# Nanobody meets receiver domain: a substitution-by-substitution walkthrough

The target is CheY, or a CheY-like receiver (REC) domain, from Hymenobacteraceae, and the binder is a nanobody.

Target sequence: MKTFIIDDDPISLFLTEQTLRVEGFSEDICCFMEAEAALNHITSDIRNNPPDVFFLDVNMPYMNGWEFLDALRPYAGQLTECRIYILTSSLDISDHEKVKEYPFVHRLFHKPISNEDVQVILSEKRSEAN

Starting nanobody: QVQLQESGGGLVQPGGSLRLSCAASGSTRNIVLMGWYRQDPGKGRELVALIARDGSTYYAGSVKGRFTISRDNAKNTVYLEMSSLKPEDTAVYYCNARRLGPDSELDYFWGQGTQVTVSS

This is the structural model for those sequences.
């Protein structure tokens, strides 16, 4: 499962990756500390090699996670099978309200993502396959 | 390319102390994260401690309060000060570095490992 983690905090990014690997979520994980670099990488071959999953931090310098999602809107046709998860370190209701502007986002999770959070994602995928 | 050389492992009695060192050489400018992992025979590598470029740290629960990770930027060296050592700390300790590559994708590199044995 081709998975991307985009987070400017190297410890946060590593902990997310380790939780995904420990829970058996994916063996194919690409990590970026800069949203613009991740965007360029993903969109350069998106028709032939669309991502399966994003884990996206919203609070990043230069291009934040919301701006990253805005930049993906023209590619929505190539992302119909892609799951997009937002990671936030804030319990602020503003992130929960803002995510409603992005209906292609599947869920919002509080950082650090837990083993239980990953199991919820895996359970949802299994239900959809049936 | 980044090469990592661990040192400072050895045999120590329970309650003793050791200091591990990890010297990084090569293309070290864009290293954003370094850390220590340990491995028991037949098991995967367990995270022990991390230190980011900005000095922020993380510790596994099993070592918190006993181990301290630090960095000497002038020497491109990361240290793990281990105190109050227990037999359960016996493992091969590996240094790891994560570097921001030319395409801004993260790479990582492993050292060869250094043995720590805590036994009477």

Every structure and every binding outcome below is computed, by scoring interfaces that a model generated, and none has been measured.

## 1. Arg53Phe/Ser56Arg

The first design changes two CDR2 residues of the starting nanobody, numbered sequentially along the chain. The affinity conferred by Arg53Phe/Ser56Arg is predicted to roughly equal that of the reference, so the starting design stays. Binder Arg53 has no steady contact, while Phe53 lies against target Pro10. Ser56 only grazes target Ile11, whereas Arg56 forms a salt bridge with target Asp9. Opposite charges suit that spot, yet the new contacts bring no clear predicted gain.

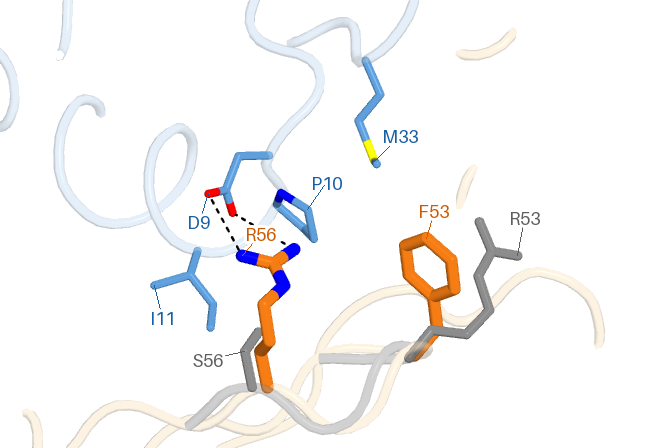
Arg53Phe and Ser56Arg beside target residues Asp9, Pro10, Ile11 and Met33; old side chains are gray, new ones orange and target residues blue. Each close-up shows one of several predicted models, with close polar atoms joined by dashes; the text goes by what most predictions agree on, which may be fewer bonds.

## 2. Ser56Arg/Ser104Gly/Glu105Arg

This design puts Ser56Arg together with two CDR3 substitutions. In the Ser56Arg/Ser104Gly/Glu105Arg variant, the interaction with the target is predicted to be strengthened, and all three changes are carried forward. Arg56 again pairs with target Asp9. Ser104 gives up a hydrogen bond to target Glu34, and Gly104 makes only light contact with the surface. Glu105 rests on target Phe32; Arg105 covers both Phe32 and Cys30, perhaps because its side chain is longer. The three were tested together, so the gain can't be assigned to any one.

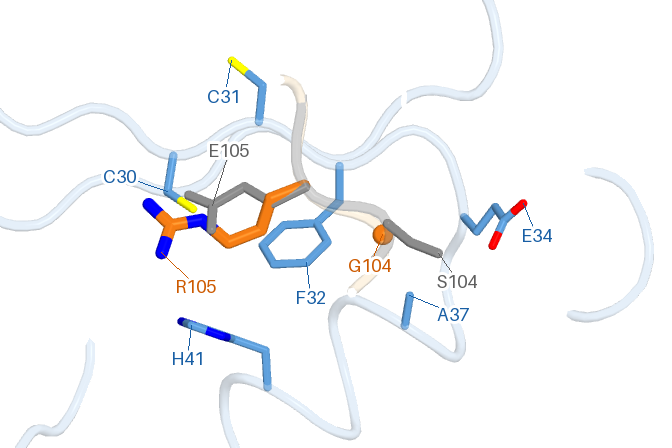
Ser104Gly and Glu105Arg beside target residues Cys30, Cys31, Phe32, Glu34, Ala37 and His41.

## 3. Arg56Asn

Here the new CDR2 arginine is replaced on its own. Incorporating Arg56Asn is not expected to alter affinity appreciably, and the reference keeps Arg56. The salt bridge with target Asp9 disappears, leaving Asn56 with a slight touch on target Ile11, and binder Leu33 loses its contact with target Phe14. Asparagine is polar but uncharged, so it can't replace the ionic pair. The flat result suggests that this pair adds little by itself in the predictions.

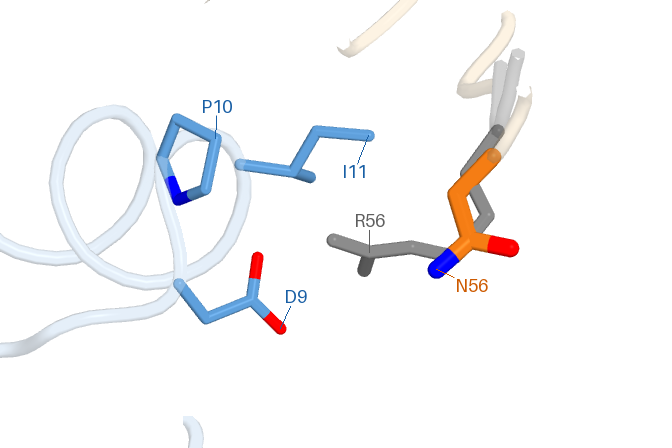
Arg56Asn beside target residues Asp9, Pro10 and Ile11.

## 4. Leu106Tyr

Leu106, in CDR3, packs on target Leu13 and Met33, and its backbone hydrogen-bonds to the backbone of target Cys31. The affinity conferred by Leu106Tyr is predicted to be about equal to that of the reference, which is retained. Tyr106 leans on target Glu17 and Cys31 instead, and the backbone hydrogen bond is lost. Binder Tyr37 and Leu47 also let go of target Phe14, while Ala52, Arg56 and Leu100 pick up contacts. The gains may simply offset the losses.

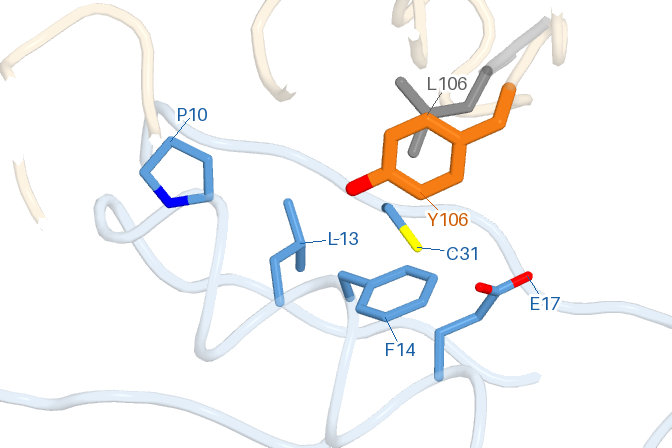
Leu106Tyr beside target residues Pro10, Leu13, Phe14, Glu17 and Cys31, with the old binder laid onto the new pose.

## 5. Leu33Gln/Arg56Met/Leu106Val

This design changes one residue in each CDR. In the Leu33Gln/Arg56Met/Leu106Val variant, the interaction with the target is predicted to be greatly weakened, so the reference stands. In the reference, Leu33 packs on target Pro10 and Phe14, Arg56 pairs with Asp9, and Leu106 holds its place by Leu13, Met33 and Cys31. With the substitutions, the model finds no binding arrangement it can trust. Polar glutamine is a plausible misfit against a greasy patch, but the three changes are not separated.

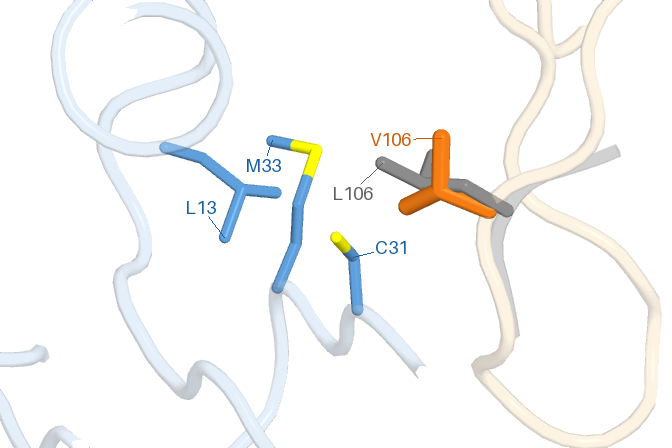
Leu106Val beside target residues Leu13, Cys31 and Met33.

## 6. Leu33Lys/Leu100Phe

CDR1 residue 33 changes again, this time with CDR3 residue 100. Incorporating Leu33Lys/Leu100Phe is expected to reduce affinity sharply, and the reference is unchanged. Leu33 sits against target Pro10 and Phe14, while Leu100 only brushes target Glu34. No dependable pose emerges for the new pair. A charged lysine would probably be costly to bury against Pro10 and Phe14, though Phe100 could share the blame.

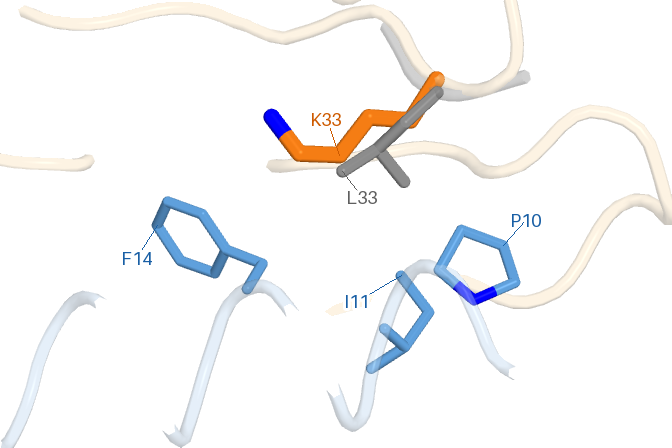
Leu33Lys beside target residues Pro10, Ile11 and Phe14.

## 7. Leu50Trp/Arg56Phe

Two CDR2 residues take on large aromatic side chains. The affinity conferred by Leu50Trp/Arg56Phe is predicted to trail far behind that of the reference, which remains in place. Leu50 packs on target Phe14 and Arg56 pairs with target Asp9; in the variant, neither position has a reliably modelled contact. Tryptophan is much bulkier than leucine and may not fit the same space, but the loss can't be pinned on either residue.

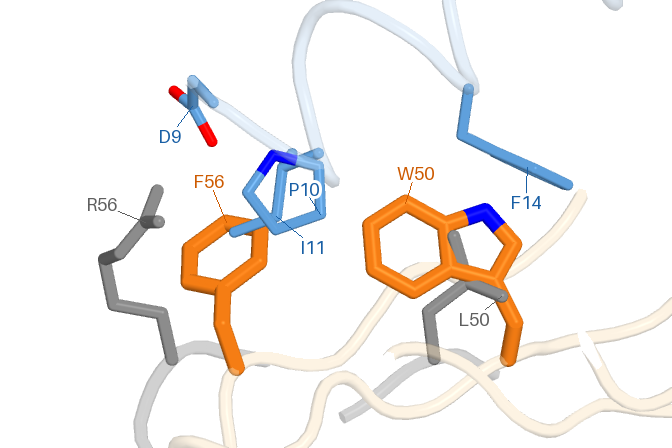
Leu50Trp and Arg56Phe beside target residues Asp9, Pro10, Ile11 and Phe14.

## 8. Leu33Arg/Leu106Ala/Tyr108Phe

This design combines a CDR1 substitution with two in CDR3. In the Leu33Arg/Leu106Ala/Tyr108Phe variant, the interaction with the target is predicted to be severely weakened, and the reference carries on. Tyr108 hydrogen-bonds to target Glu17, and phenylalanine lacks the hydroxyl to do so. Ala106 offers less packing surface than leucine, and Arg33 brings charge to the patch at Pro10 and Phe14. Any of these could contribute to the failure to find a trustworthy pose.

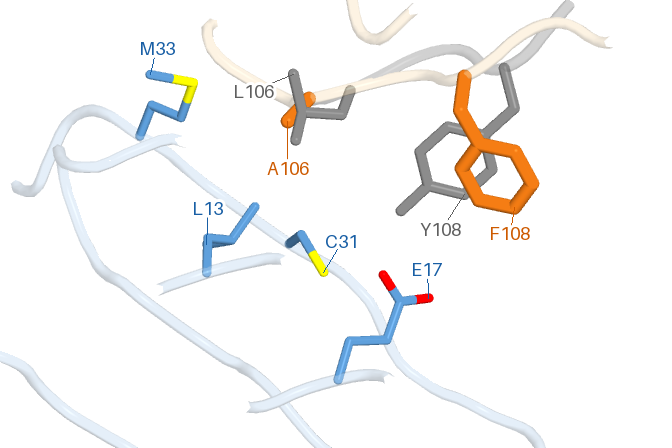
Leu106Ala and Tyr108Phe beside target residues Leu13, Glu17, Cys31 and Met33.

## 9. Leu33Tyr/Leu100Thr/Gly104Ile

Residue 33 now becomes aromatic, alongside two CDR3 substitutions. Incorporating Leu33Tyr/Leu100Thr/Gly104Ile is expected to cut affinity heavily, so nothing is carried forward. Leu33 touches target Pro10 and Phe14, Leu100 skims Glu34, and Gly104 lies lightly along Cys31, Phe32, Met33 and Ala37. The model offers no credible pose with the replacements. Added bulk at 33 and 104 is one possible reason, but the design doesn't isolate it.

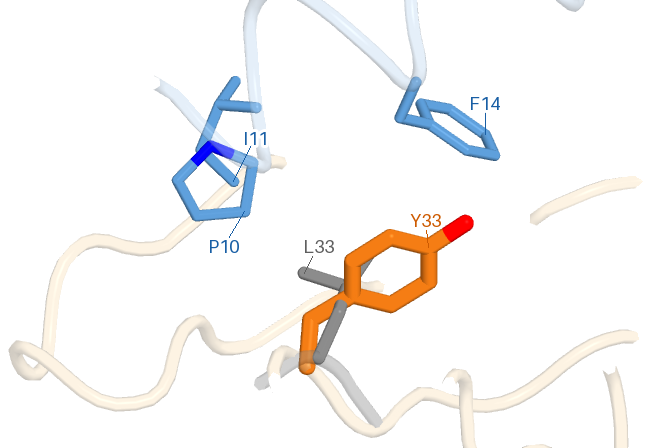
Leu33Tyr beside target residues Pro10, Ile11 and Phe14.

## 10. Gly104Asn

This design tests CDR3 residue 104 alone. The affinity conferred by Gly104Asn is predicted to trail that of the reference, and Gly104 stays. Glycine has only light contact with target Cys31, Phe32, Met33 and Ala37, whereas Asn104 packs on Ala37. More contact does not help here. A likely reason is that a larger, polar side chain sits poorly against this mostly nonpolar surface.

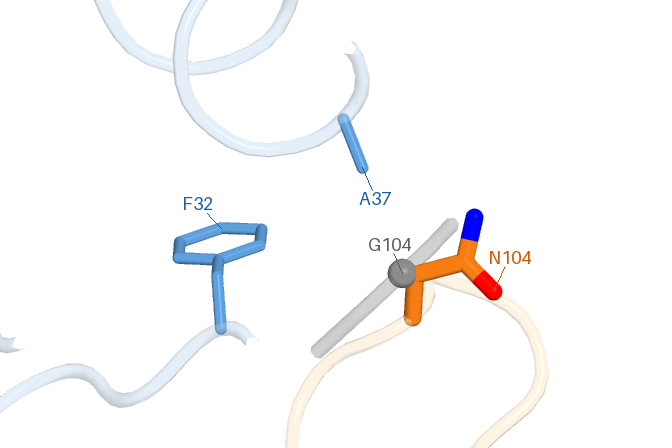
Gly104Asn beside target residues Phe32 and Ala37.

## 11. Arg56Tyr

CDR2 residue 56 is again changed singly. In the Arg56Tyr variant, the interaction with the target is predicted to be drastically weakened, leaving the reference as it was. The salt bridge with target Asp9 goes, and no reliable pose takes its place. Losing the charge alone is an unlikely explanation, since Arg56Asn does the same at no clear predicted cost. Tyrosine's bulky ring may be the greater problem.

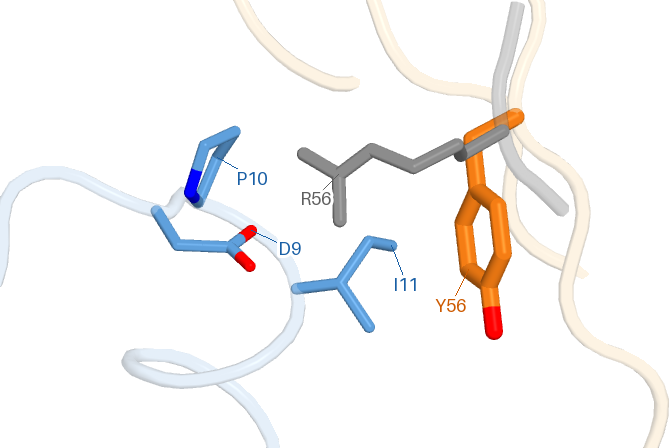
Arg56Tyr beside target residues Asp9, Pro10 and Ile11.

## 12. Val32Glu/Arg56Gly

This design pairs a CDR1 substitution with one in CDR2. Incorporating Val32Glu/Arg56Gly is expected to reduce affinity, and neither change is kept. Val32 packs on target Pro10 and Met33; Glu32 keeps only Met33. Gly56 loses the salt bridge with Asp9 and merely grazes Ile11, although binder Leu33 and Leu50 both gain contact with Ile11. A negative charge probably suits this nonpolar spot less well than valine, but the two effects remain entangled.

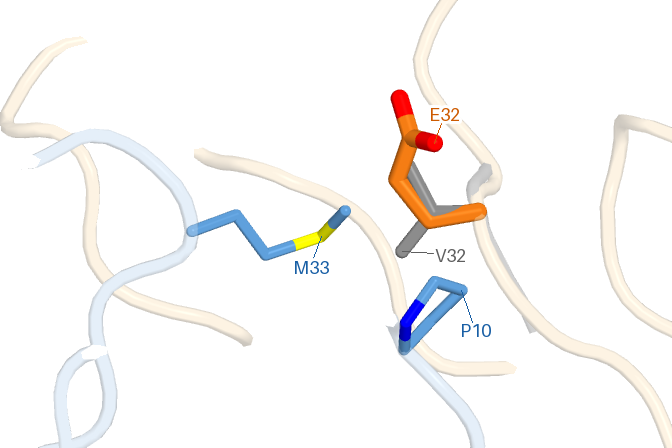
Val32Glu beside target residues Pro10 and Met33.

## 13. Leu100Asp

CDR3 residue 100 now changes alone. The affinity conferred by Leu100Asp is predicted to be about the same as that of the reference, which keeps its leucine. Leu100 barely meets target Glu34, while Asp100 places a second negative charge near it. Some repulsion would be expected, yet no clear penalty appears. Binder Leu106 gains packing on target Cys31, which may compensate.

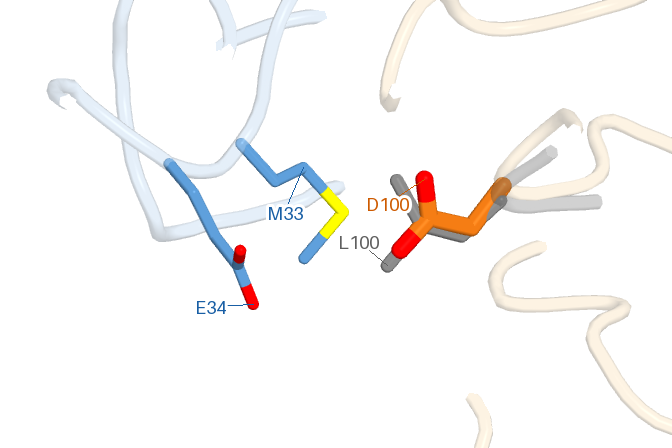
Leu100Asp beside target residues Met33 and Glu34.

## 14. Tyr58Met

Tyr58, in CDR2, packs on target Ile11 and Leu15. In the Tyr58Met variant, the interaction with the target is predicted to be strengthened, and Met58 joins the reference. Met58 packs on Phe14 and Leu15, while binder Arg56 adds contact with Ile11. Methionine is flexible and nonpolar, which plausibly helps it settle against these greasy side chains.

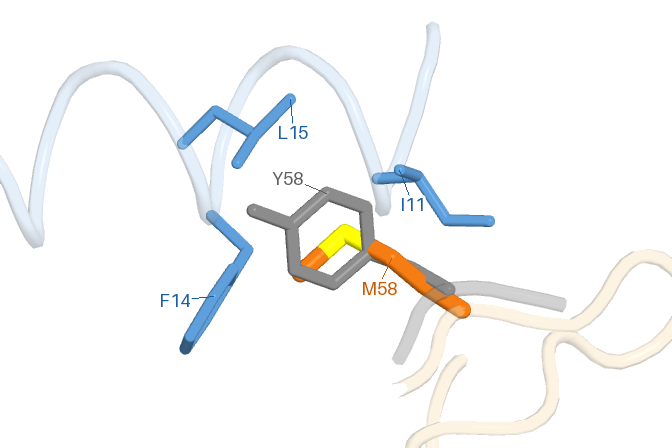
Tyr58Met beside target residues Ile11, Phe14 and Leu15.

## 15. Ala52Asn/Gly104Phe

One CDR2 and one CDR3 residue change together. Incorporating Ala52Asn/Gly104Phe is expected to lower affinity greatly, so the reference holds. Asn52 moves from target Ile11 to Pro10. Phe104 packs on Phe32 and His41, and its backbone hydrogen-bonds to that of Cys31. The whole pose shifts, however, and the salt bridge between binder Arg98 and target Glu17 is lost, as is Arg105's contact with Cys30. The bulky Phe104 may force the shift, though Ala52Asn could contribute.

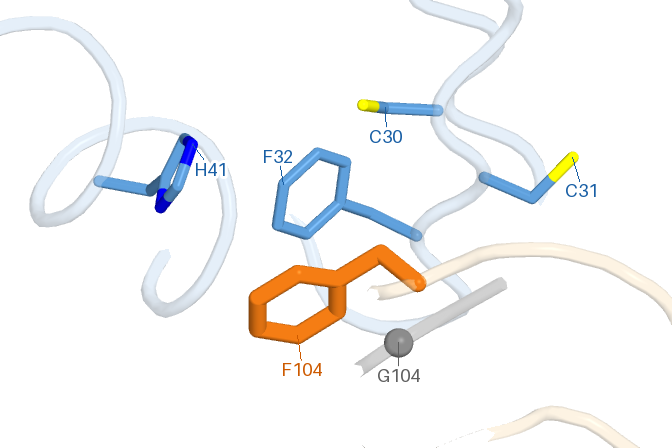
Gly104Phe beside target residues Cys30, Cys31, Phe32 and His41, with the old binder laid onto the new pose.

## 16. Leu100Pro/Leu106Ile

Two CDR3 leucines are replaced. The affinity conferred by Leu100Pro/Leu106Ile is predicted to far exceed that of the reference, and both changes are carried forward. Pro100 gives up Leu100's faint touches on target Met33 and Glu34. Ile106 keeps the backbone hydrogen bond to Cys31 and the packing on Cys31 and Met33, but leaves Leu13. The contacts don't account for so large a gain. Proline may stiffen the loop, but that is only an inference, and the pair is not separated.

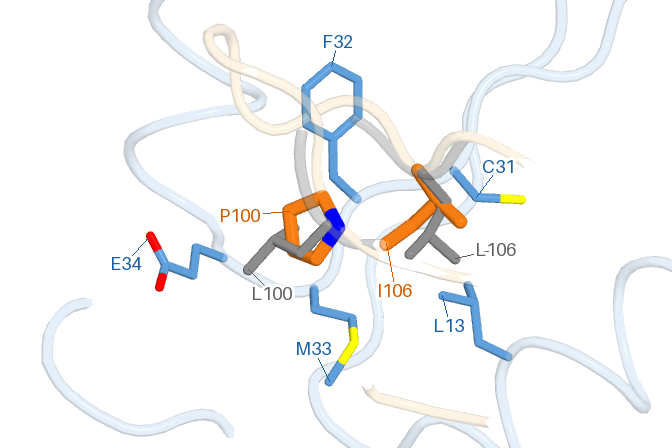
Leu100Pro and Leu106Ile beside target residues Leu13, Cys31, Phe32, Met33 and Glu34.

## 17. Arg29Ser

The last design changes Arg29, in CDR1. In the Arg29Ser variant, the interaction with the target is predicted to be essentially preserved, and the reference keeps Arg29. Neither side chain has a steady contact with the target, which fits the flat result.

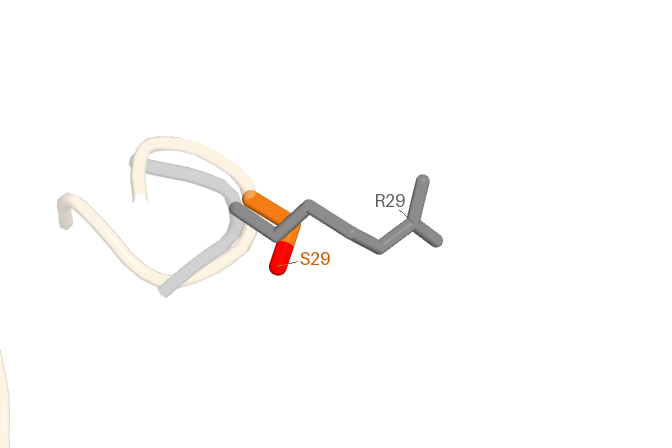
Arg29Ser, with no target residue close enough to be drawn.

## The final design

The best design overall is the one from trial 16, predicted to be far better than the start. It carries Ser56Arg, Tyr58Met, Leu100Pro, Ser104Gly, Glu105Arg and Leu106Ile.

Final nanobody: QVQLQESGGGLVQPGGSLRLSCAASGSTRNIVLMGWYRQDPGKGRELVALIARDGRTMYAGSVKGRFTISRDNAKNTVYLEMSSLKPEDTAVYYCNARRPGPDGRIDYFWGQGTQVTVSS

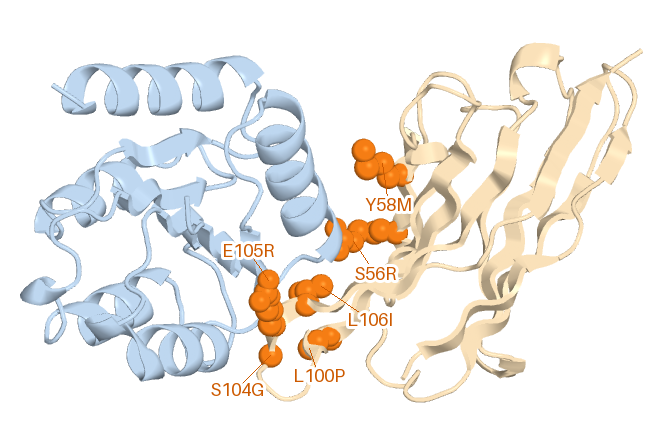
The whole final complex, with the target in pale blue, the binder in pale orange and the side chains that differ from the start as orange spheres.

## What this target wants from a binder

The predictions favor a nonpolar core with charged contacts around it. Binder Val32, Leu33, Leu47, Leu50, Ala52 and Met58 cover target Pro10, Ile11, Phe14 and Leu15. Keep residue 33 nonpolar: every design with Gln, Lys, Arg or Tyr there fares far worse, though always alongside other changes. Methionine is favored over tyrosine at 58, on its own evidence.

At 106, a branched or straight nonpolar side chain suits Cys31 and Met33, and isoleucine appears in the best design. Tyrosine is tolerated, while valine and alanine appear only in failed combinations. Keep residue 104 as glycine: asparagine alone is worse, and isoleucine and phenylalanine occur in much poorer designs.

Around the edge, Arg56 faces target Asp9, Arg98 and Tyr108 meet Glu17, and Arg105 covers Cys30 and Phe32. Arg56 is replaceable by asparagine but not by tyrosine. Residue 100 accepts aspartate, and proline there comes with the largest gain, shared with Ile106. Above all, avoid bulk at 104 and an aromatic ring at 56, and be wary of polar or charged groups at 33.